# Fitting a nanobody to bacterial holo-[acyl-carrier-protein] synthase

This site on bacterial holo-[acyl-carrier-protein] synthase poses a mixed chemical problem. Its helices present phenylalanines and aliphatic side chains alongside several arginines, while a neighboring strand offers an aspartate and backbone groups. A binder has to cover nonpolar surface without stranding those charges.

All structures and outcomes here were computed, so every verdict on binding is a prediction from a modeled interface, not a measurement.

Target sequence: MIEGIGIDIVEVERFKGAIERRGEGFLKRLFTDREILYARGKRRPEVHLAARFAAKVCVIKAFGSPLRFREVEILNEASGRPVVFAKALDKDFRISISITHDGGLAVAEALIERL

Starting nanobody: EVQLVESGGGLVQAGDSLRLSCTASGRTDDIFSTAWFRQAPGKEREFVSVIDWITGRTDYADSVRGRFSISADSAKNTVYLQMNSLKPEDTAVYYCAVADDYGGGRVGRPELYSHWGQGTQVTVSS

Computed backbone of the complex, before any changes:
Amino acid sequence: MIEGIGIDIVEVERFKGAIERRGEGFLKRLFTDREILYARGKRRPEVHLAARFAAKVCVIKAFGSPLRFREVEILNEASGRPVVFAKALDKDFRISISITHDGGLAVAEALIERL
Amino acid sequence: EVQLVESGGGLVQAGDSLRLSCTASGRTDDIFSTAWFRQAPGKEREFVSVIDWITGRTDYADSVRGRFSISADSAKNTVYLQMNSLKPEDTAVYYCAVADDYGGGRVGRPELYSHWGQGTQVTVSS
Repeated sequence: MIEGIGIDIVEVERFKGAIERRGEGFLKRLFTDREILYARGKRRPEVHLAARFAAKVCVIKAFGSPLRFREVEILNEASGRPVVFAKALDKDFRISISITHDGGLAVAEALIERL
Repeated sequence: EVQLVESGGGLVQAGDSLRLSCTASGRTDDIFSTAWFRQAPGKEREFVSVIDWITGRTDYADSVRGRFSISADSAKNTVYLQMNSLKPEDTAVYYCAVADDYGGGRVGRPELYSHWGQGTQVTVSS
């Protein structure tokens, strides 16, 4: 049974500017160390961080109840496929996400299914 | 700690415009979004508008959509509320507030916001 659906779009350069103005402490409020480490290993870290921001927004929208931003973690399998970890949801829900980026935009979608 | 100062309130006539300002100081690094709420005498505090500092996205209460516009100047840590086509029912104390996490569909709920300004009075006469 579908619990909820979320979609979000993030403009990468605006996102990058906002993070740069706020610095490392703010970045760590949005993302886990594992997420930051993954993104920093990529040619354009800002794209990967913006995509994760969008994906976290999607999960929170789809769930419809309070979650803090860092309580949703977006990691990658060895294949590069994104996967979601959210302890509050992992027993009773399946979370699927999809991410793309092009033209300076990062787009994400999340589907939450009740088990 | 964050300190918020509102300004720009006053007495105007119906149909006039006003621009409110909310300047943040102190620990501004943690601000996700800034919102305006208003409270008329004897009524509950109600949501007016919000801007997300990270994405630049805005939202508005239905009663002000199309008449009010929210914007931000990140260099000055200031959020503006441009209020056009003012009506007597817009009379209230206007408060700015900041949230330290993503609000989602809860942006209109006062409990999302961790710090509030002292308020500025807007009075719209007929």

Numbering runs sequentially along each chain, without an antibody scheme. Swaps always refer to the nanobody, and each candidate was built on and compared with the best design so far.

## 1. D30M/F32I/D101G

In CDR1, D30 formed a salt bridge with target R29, and F32 lay against target F26 and L30. In CDR3, D101 paired with target R68 and hydrogen-bonded to the target's F69 backbone. The candidate scored below the starting design. I32 kept the nonpolar contacts and reached target F69, but both salt bridges vanished, which may have outweighed that gain.

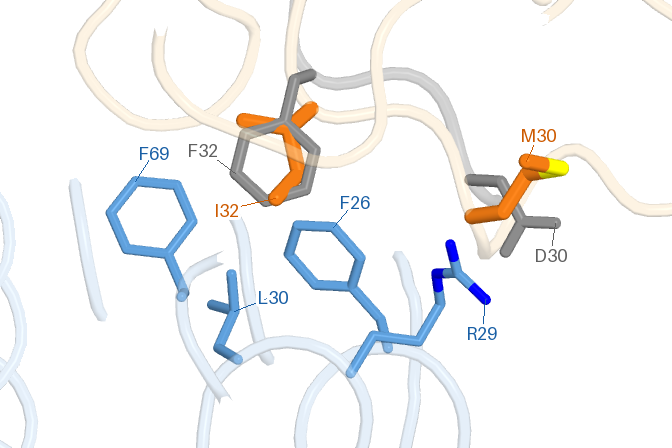
F32I and D30M beside target F26, R29, L30 and F69, with old side chains gray, new ones orange and target residues blue. Here and below, any dashes link polar atoms that lie close in one sampled model; the text counts only contacts that most of the models share.

## 2. F32L/Y102V

F32 rested on target F26 and L30, and CDR3's Y102 on target V57, I60 and F69. These swaps were expected to hurt. The pose shifted, and although L32 held its contacts, V102 only grazed the target. Valine was probably too short to replace the ring.

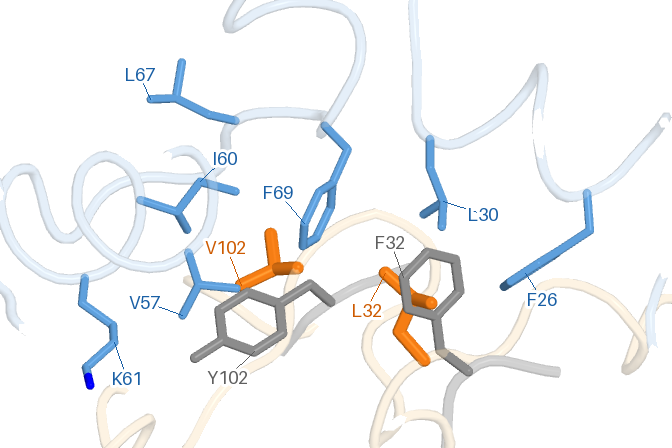
F32L and Y102V with target F26, L30, V57, I60 and F69.

## 3. D30Y/Y102T

This candidate replaced the aspartate paired with target R29 and the tyrosine covering target V57, I60 and F69. It scored below the starting design. Y30 leaned on the arginine without balancing its charge, and T102 made little contact, suggesting again that a small residue left that nonpolar patch uncovered.

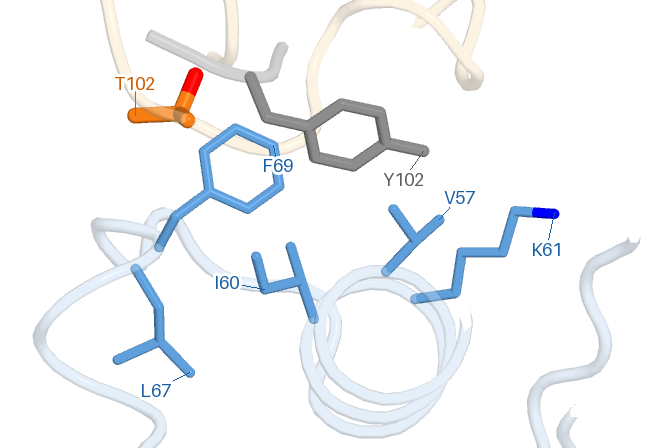
Y102T with target V57, I60, L67 and F69.

## 4. I54L/Y102F

CDR2's I54 nestled among target F15, F26, L30 and F53, while Y102 covered its own patch. The result scored far below the starting design. No reliable binding pose emerged, leaving no contacts to explain why two chemically conservative swaps cost so much.

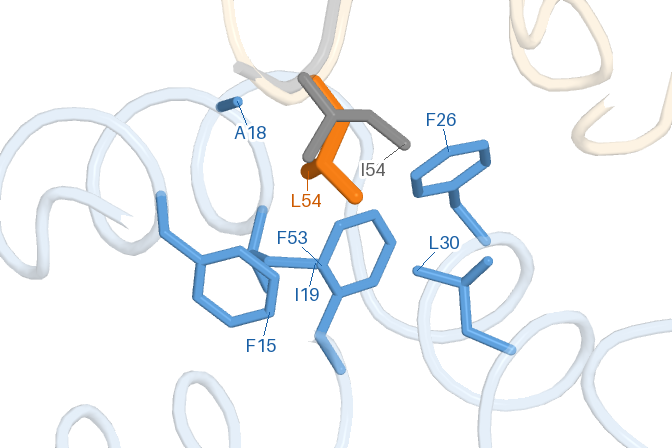
I54L with target F15, F26, L30 and F53.

## 5. F32W/T55H/Y102W

F32 touched target F26 and L30, and Y102 touched target V57, I60 and F69. CDR2's T55 met target F53 and made a backbone hydrogen bond with target R14. The trio scored above the starting design and became the best design so far.

W32 added target F53 and F69, W102 added target K61, and H55 hydrogen-bonded to target D8 while contacting target F53 and V57. Larger rings plausibly covered more nonpolar surface, with histidine also supplying a polar partner, though no single swap could be credited.

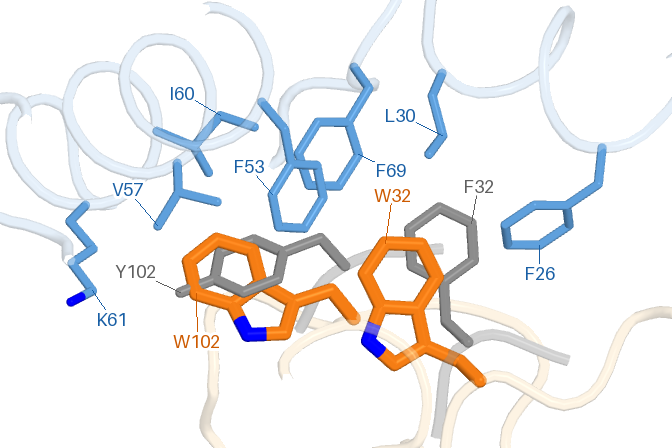
Y102W and F32W with target F26, L30, F53, V57, I60, K61 and F69.

## 6. D29S/W102Y/R106V

D29 brushed target R22 and F26, R106 brushed target G64, and W102 spanned target V57, I60, K61 and F69. The combination was expected to hurt. S29 gained a backbone hydrogen bond with target R22, but V106 had no lasting contact and Y102 lost target K61. Tyrosine's shorter reach was a plausible cause.

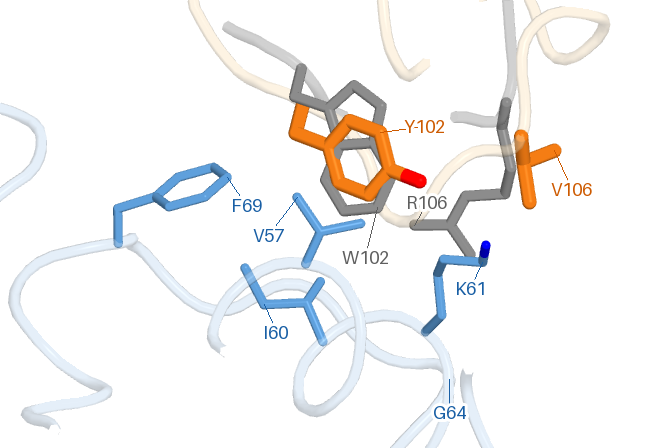
W102Y and R106V with target V57, I60, K61, G64 and F69.

## 7. D29E/I31L/W102I

Here the swaps affected the lightly engaged D29, the I31 that made a backbone hydrogen bond with target R22, and the W102 covering target V57, I60, K61 and F69. The candidate scored far below the best design so far. Its pose was uncertain; losing the large ring was a likely, but unisolated, cause.

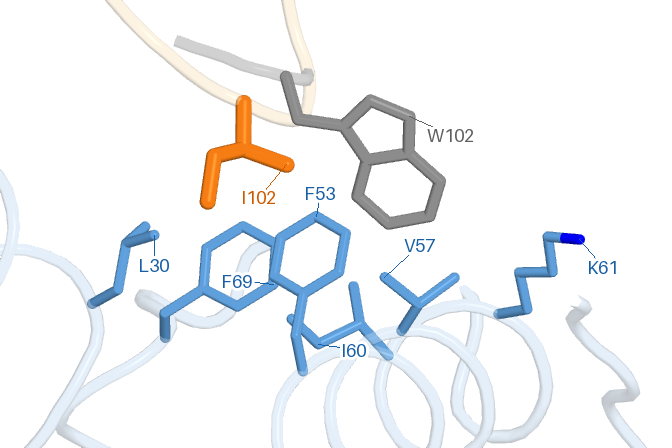
W102I, laid onto the earlier design's pose, with target V57, I60, K61 and F69.

## 8. I54L/D100A

I54 contacted target F15, R22, F26 and F53, and D100 made a backbone hydrogen bond with target R29. This pair was expected to hurt badly. A100 preserved that bond, whereas L54 lost target F15 and R22. Leucine branches farther from the backbone than isoleucine, so the same volume may have fitted less well.

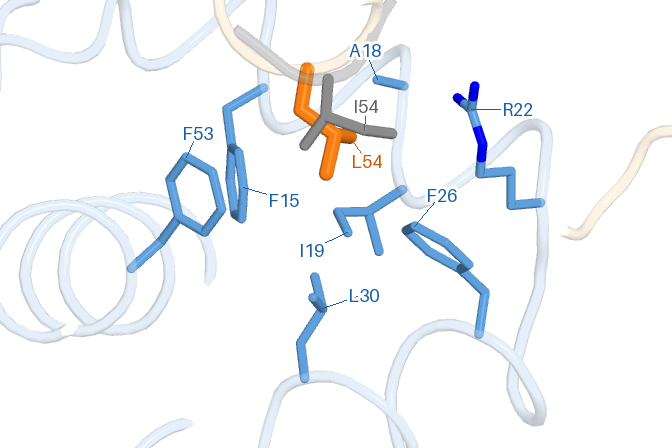
I54L with target F15, R22, F26 and F53.

## 9. D30E/I54F

D30 held its salt bridge with target R29, and I54 sat against target F15, R22, F26 and F53. Enlarging both gave a design that scored far below the best design so far. It had no dependable pose, so crowding by the phenylalanine remained only a guess.

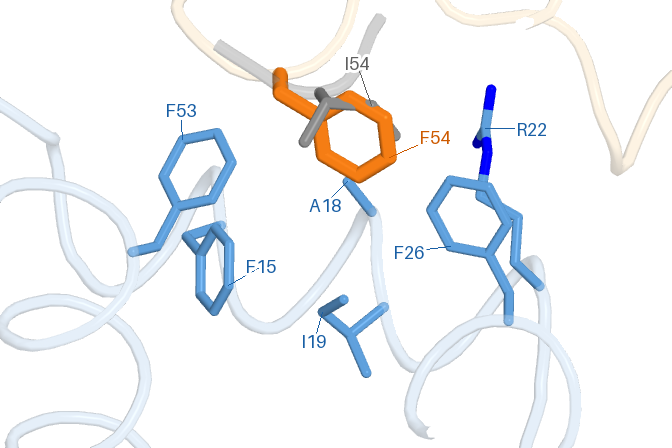
I54F with target F15, R22, F26 and F53.

## 10. I54P/D100E/W102Y

I54 and W102 each lay on nonpolar target surface, and D100 made its backbone bond with target R29. The predicted harm was large, and the complex could not be modeled with confidence. Proline restricts the backbone and may have distorted CDR2, although the smaller ring at 102 could also have contributed.

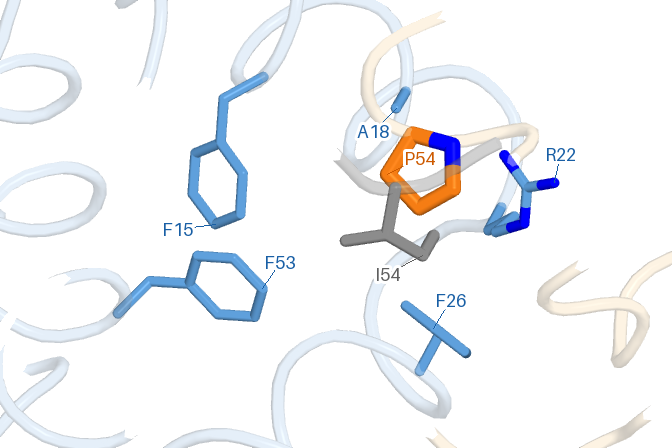
I54P, laid onto the earlier design's pose, with target F15, R22, F26 and F53.

## 11. W32F/G104F

W32 touched target F26, L30, F53 and F69, while CDR3's G104 had no consistent contact. The candidate scored far below the best design so far. F104 reached target K61, but F32 retained only target F69. New contacts around the edge apparently could not repay the lost coverage of the hydrophobic center.

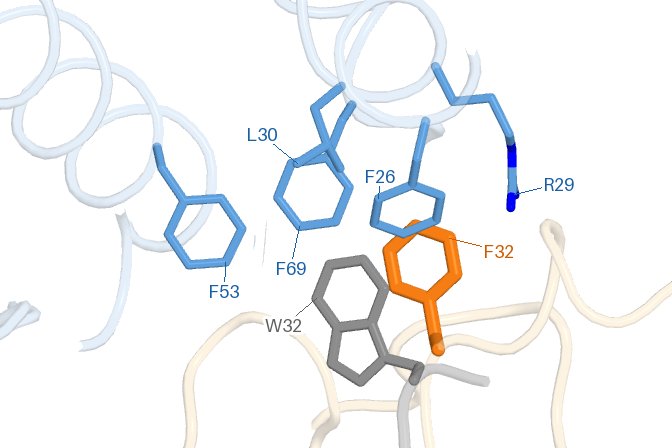
W32F with target F26, L30, F53 and F69.

## 12. D29E/D30I

D29 only skimmed target R22 and F26, and D30 was paired with target R29. These swaps were expected to help, and both were carried forward. E29 settled against target R22, while I30 scarcely met target R29. Glutamate's extra reach may have mattered, and the lost salt bridge was evidently dispensable here, perhaps because water competes well for exposed charges.

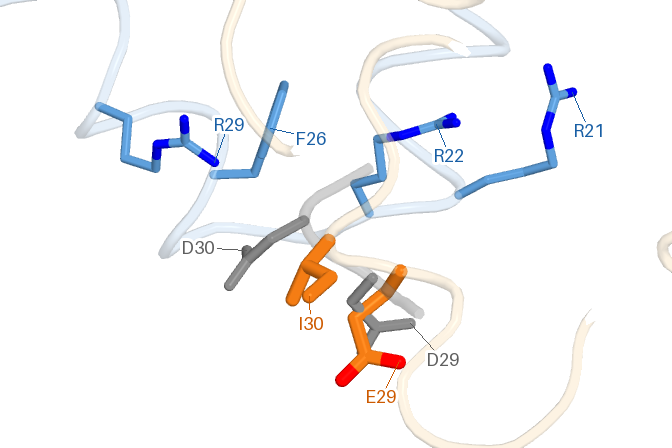
D29E and D30I with target R21, R22, F26 and R29.

## 13. E29S/H55T

E29 lay against target R22. H55 hydrogen-bonded to target D8, contacted target F53 and V57, and made a backbone bond with target R14. Shortening both produced a score far below the best design so far. No trustworthy pose remained to show which loss mattered more.

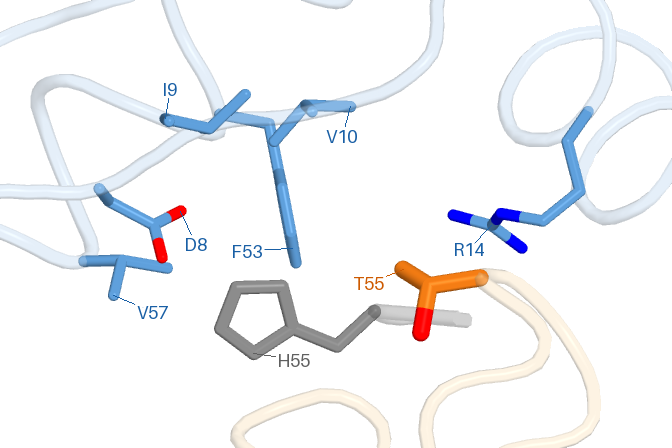
H55T, laid onto the earlier design's pose, with target D8, R14, F53 and V57.

## 14. H55T/R57K

H55 and CDR2's R57 both engaged target D8, by a hydrogen bond and a salt bridge respectively; R57 also bonded to the target's I9 backbone. The pair was expected to hurt. K57 kept both of arginine's interactions, but T55 lost target D8 and V57, and nanobody W53 and I54 lost their backbone bonds with target R14. This pointed to histidine as a support for the loop.

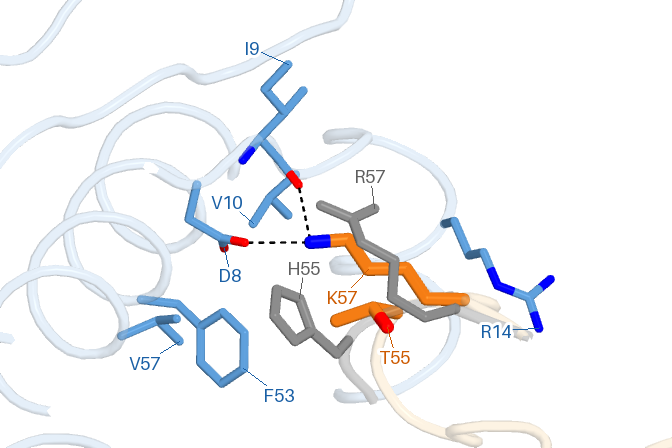
H55T and R57K with target D8, I9, R14, F53 and V57.

## 15. I30V/D101S

I30 and D101 each made only glancing contact with target R29. The candidate scored about level with the best design so far and was not kept. V30 and S101 stayed just as peripheral, which probably explained the indifference.

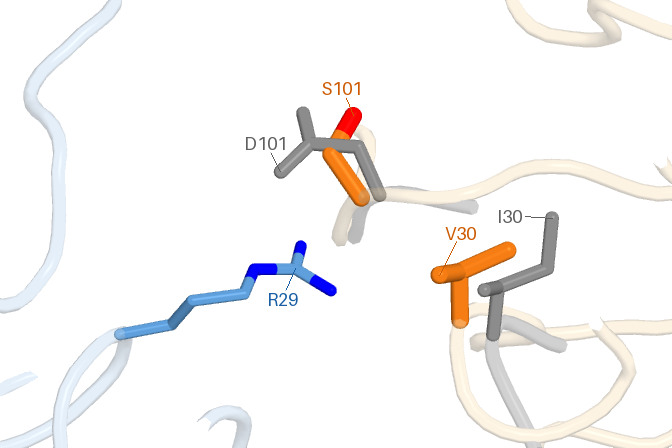
I30V and D101S with target R29.

## 16. I54P/R57Q

I54 touched target F15, R22, F26 and F53 and made a backbone bond with target R14, while R57 engaged target D8 and I9. The swaps were expected to hurt severely. With no credible pose, neither proline's rigidity nor the lost positive charge could be singled out.

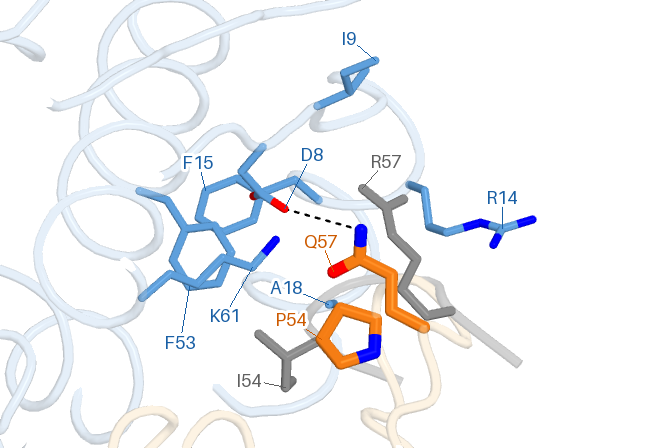
I54P and R57Q with target D8, I9, R14, F15 and F53.

## 17. R57K/D101S

R57 paired with target D8 and bonded to the target's I9 backbone, and D101 grazed target R29. This candidate scored above the best design so far and replaced it. K57 kept the backbone bond but lost the salt bridge, and S101 remained marginal, so the contacts did not explain the gain. Each swap had appeared earlier with a different partner and brought no improvement.

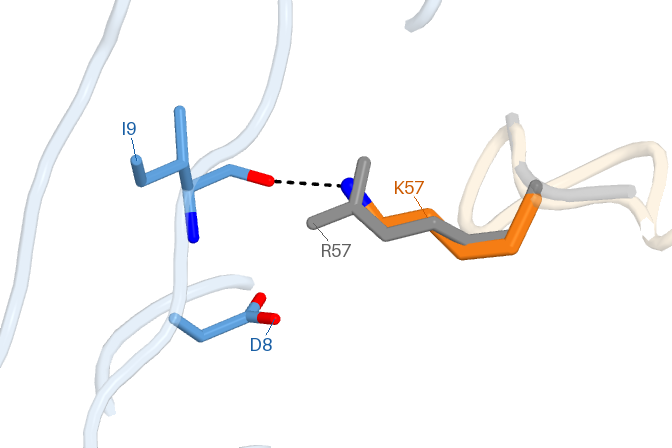
R57K with target D8 and I9.

## 18. I54L/G56Y/K57S

I54 contacted target R14, R22, F26 and F53, G56 brushed target R14, and K57 bonded to the target's I9 backbone. The result scored far below the best design so far. Y56 gained contacts with target R14 and R21, but L54 lost target R22 and S57 disengaged. Three backbone bonds between CDR2 and target R14 also disappeared, suggesting that the loop no longer sat properly.

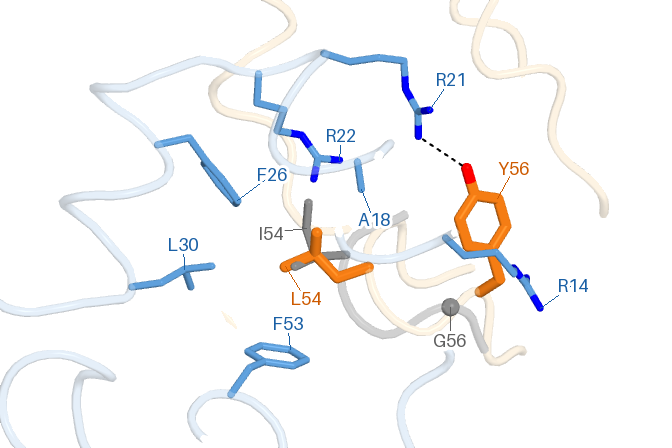
I54L and G56Y with target R14, R21, R22, F26 and F53.

## What the predictions favor at this site

Candidate 17 was the overall best, scoring far above the start with a confidently predicted interface. It carried D29E/D30I/F32W/T55H/R57K/D101S/Y102W.

Final nanobody: EVQLVESGGGLVQAGDSLRLSCTASGRTEIIWSTAWFRQAPGKEREFVSVIDWIHGKTDYADSVRGRFSISADSAKNTVYLQMNSLKPEDTAVYYCAVADSWGGGRVGRPELYSHWGQGTQVTVSS

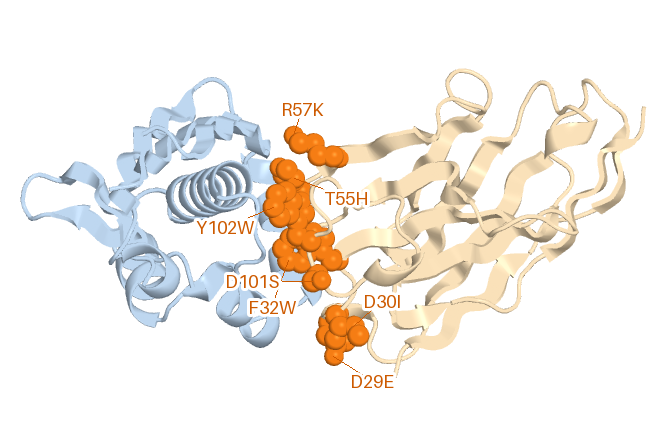
The whole final complex, with the target pale blue, the nanobody pale orange and side chains that differ from the start as orange spheres.

The predictions favored tryptophan at nanobody positions 32 and 102, the first covering target F26, L30, F53 and F69 and the second target V57, I60, K61 and F69. In CDR2 they favored isoleucine at 54, against target R22, F26 and F53, and histidine at 55, combining nonpolar contact with a hydrogen bond to target D8. A long, positive side chain at 57 reached the target's I9 backbone.

At the rim, the favored design placed glutamate at 29 against target R22 and made backbone bonds with target R14, R22 and R29. Positions 30 and 101 did not need their original salt bridges.

The predictions argued against shrinking the rings at 32, 55 or 102, and against leucine, phenylalanine or proline at 54, although every such swap came with others. They favored a well-covered hydrophobic patch and an intact CDR2 over extra contacts at the edge.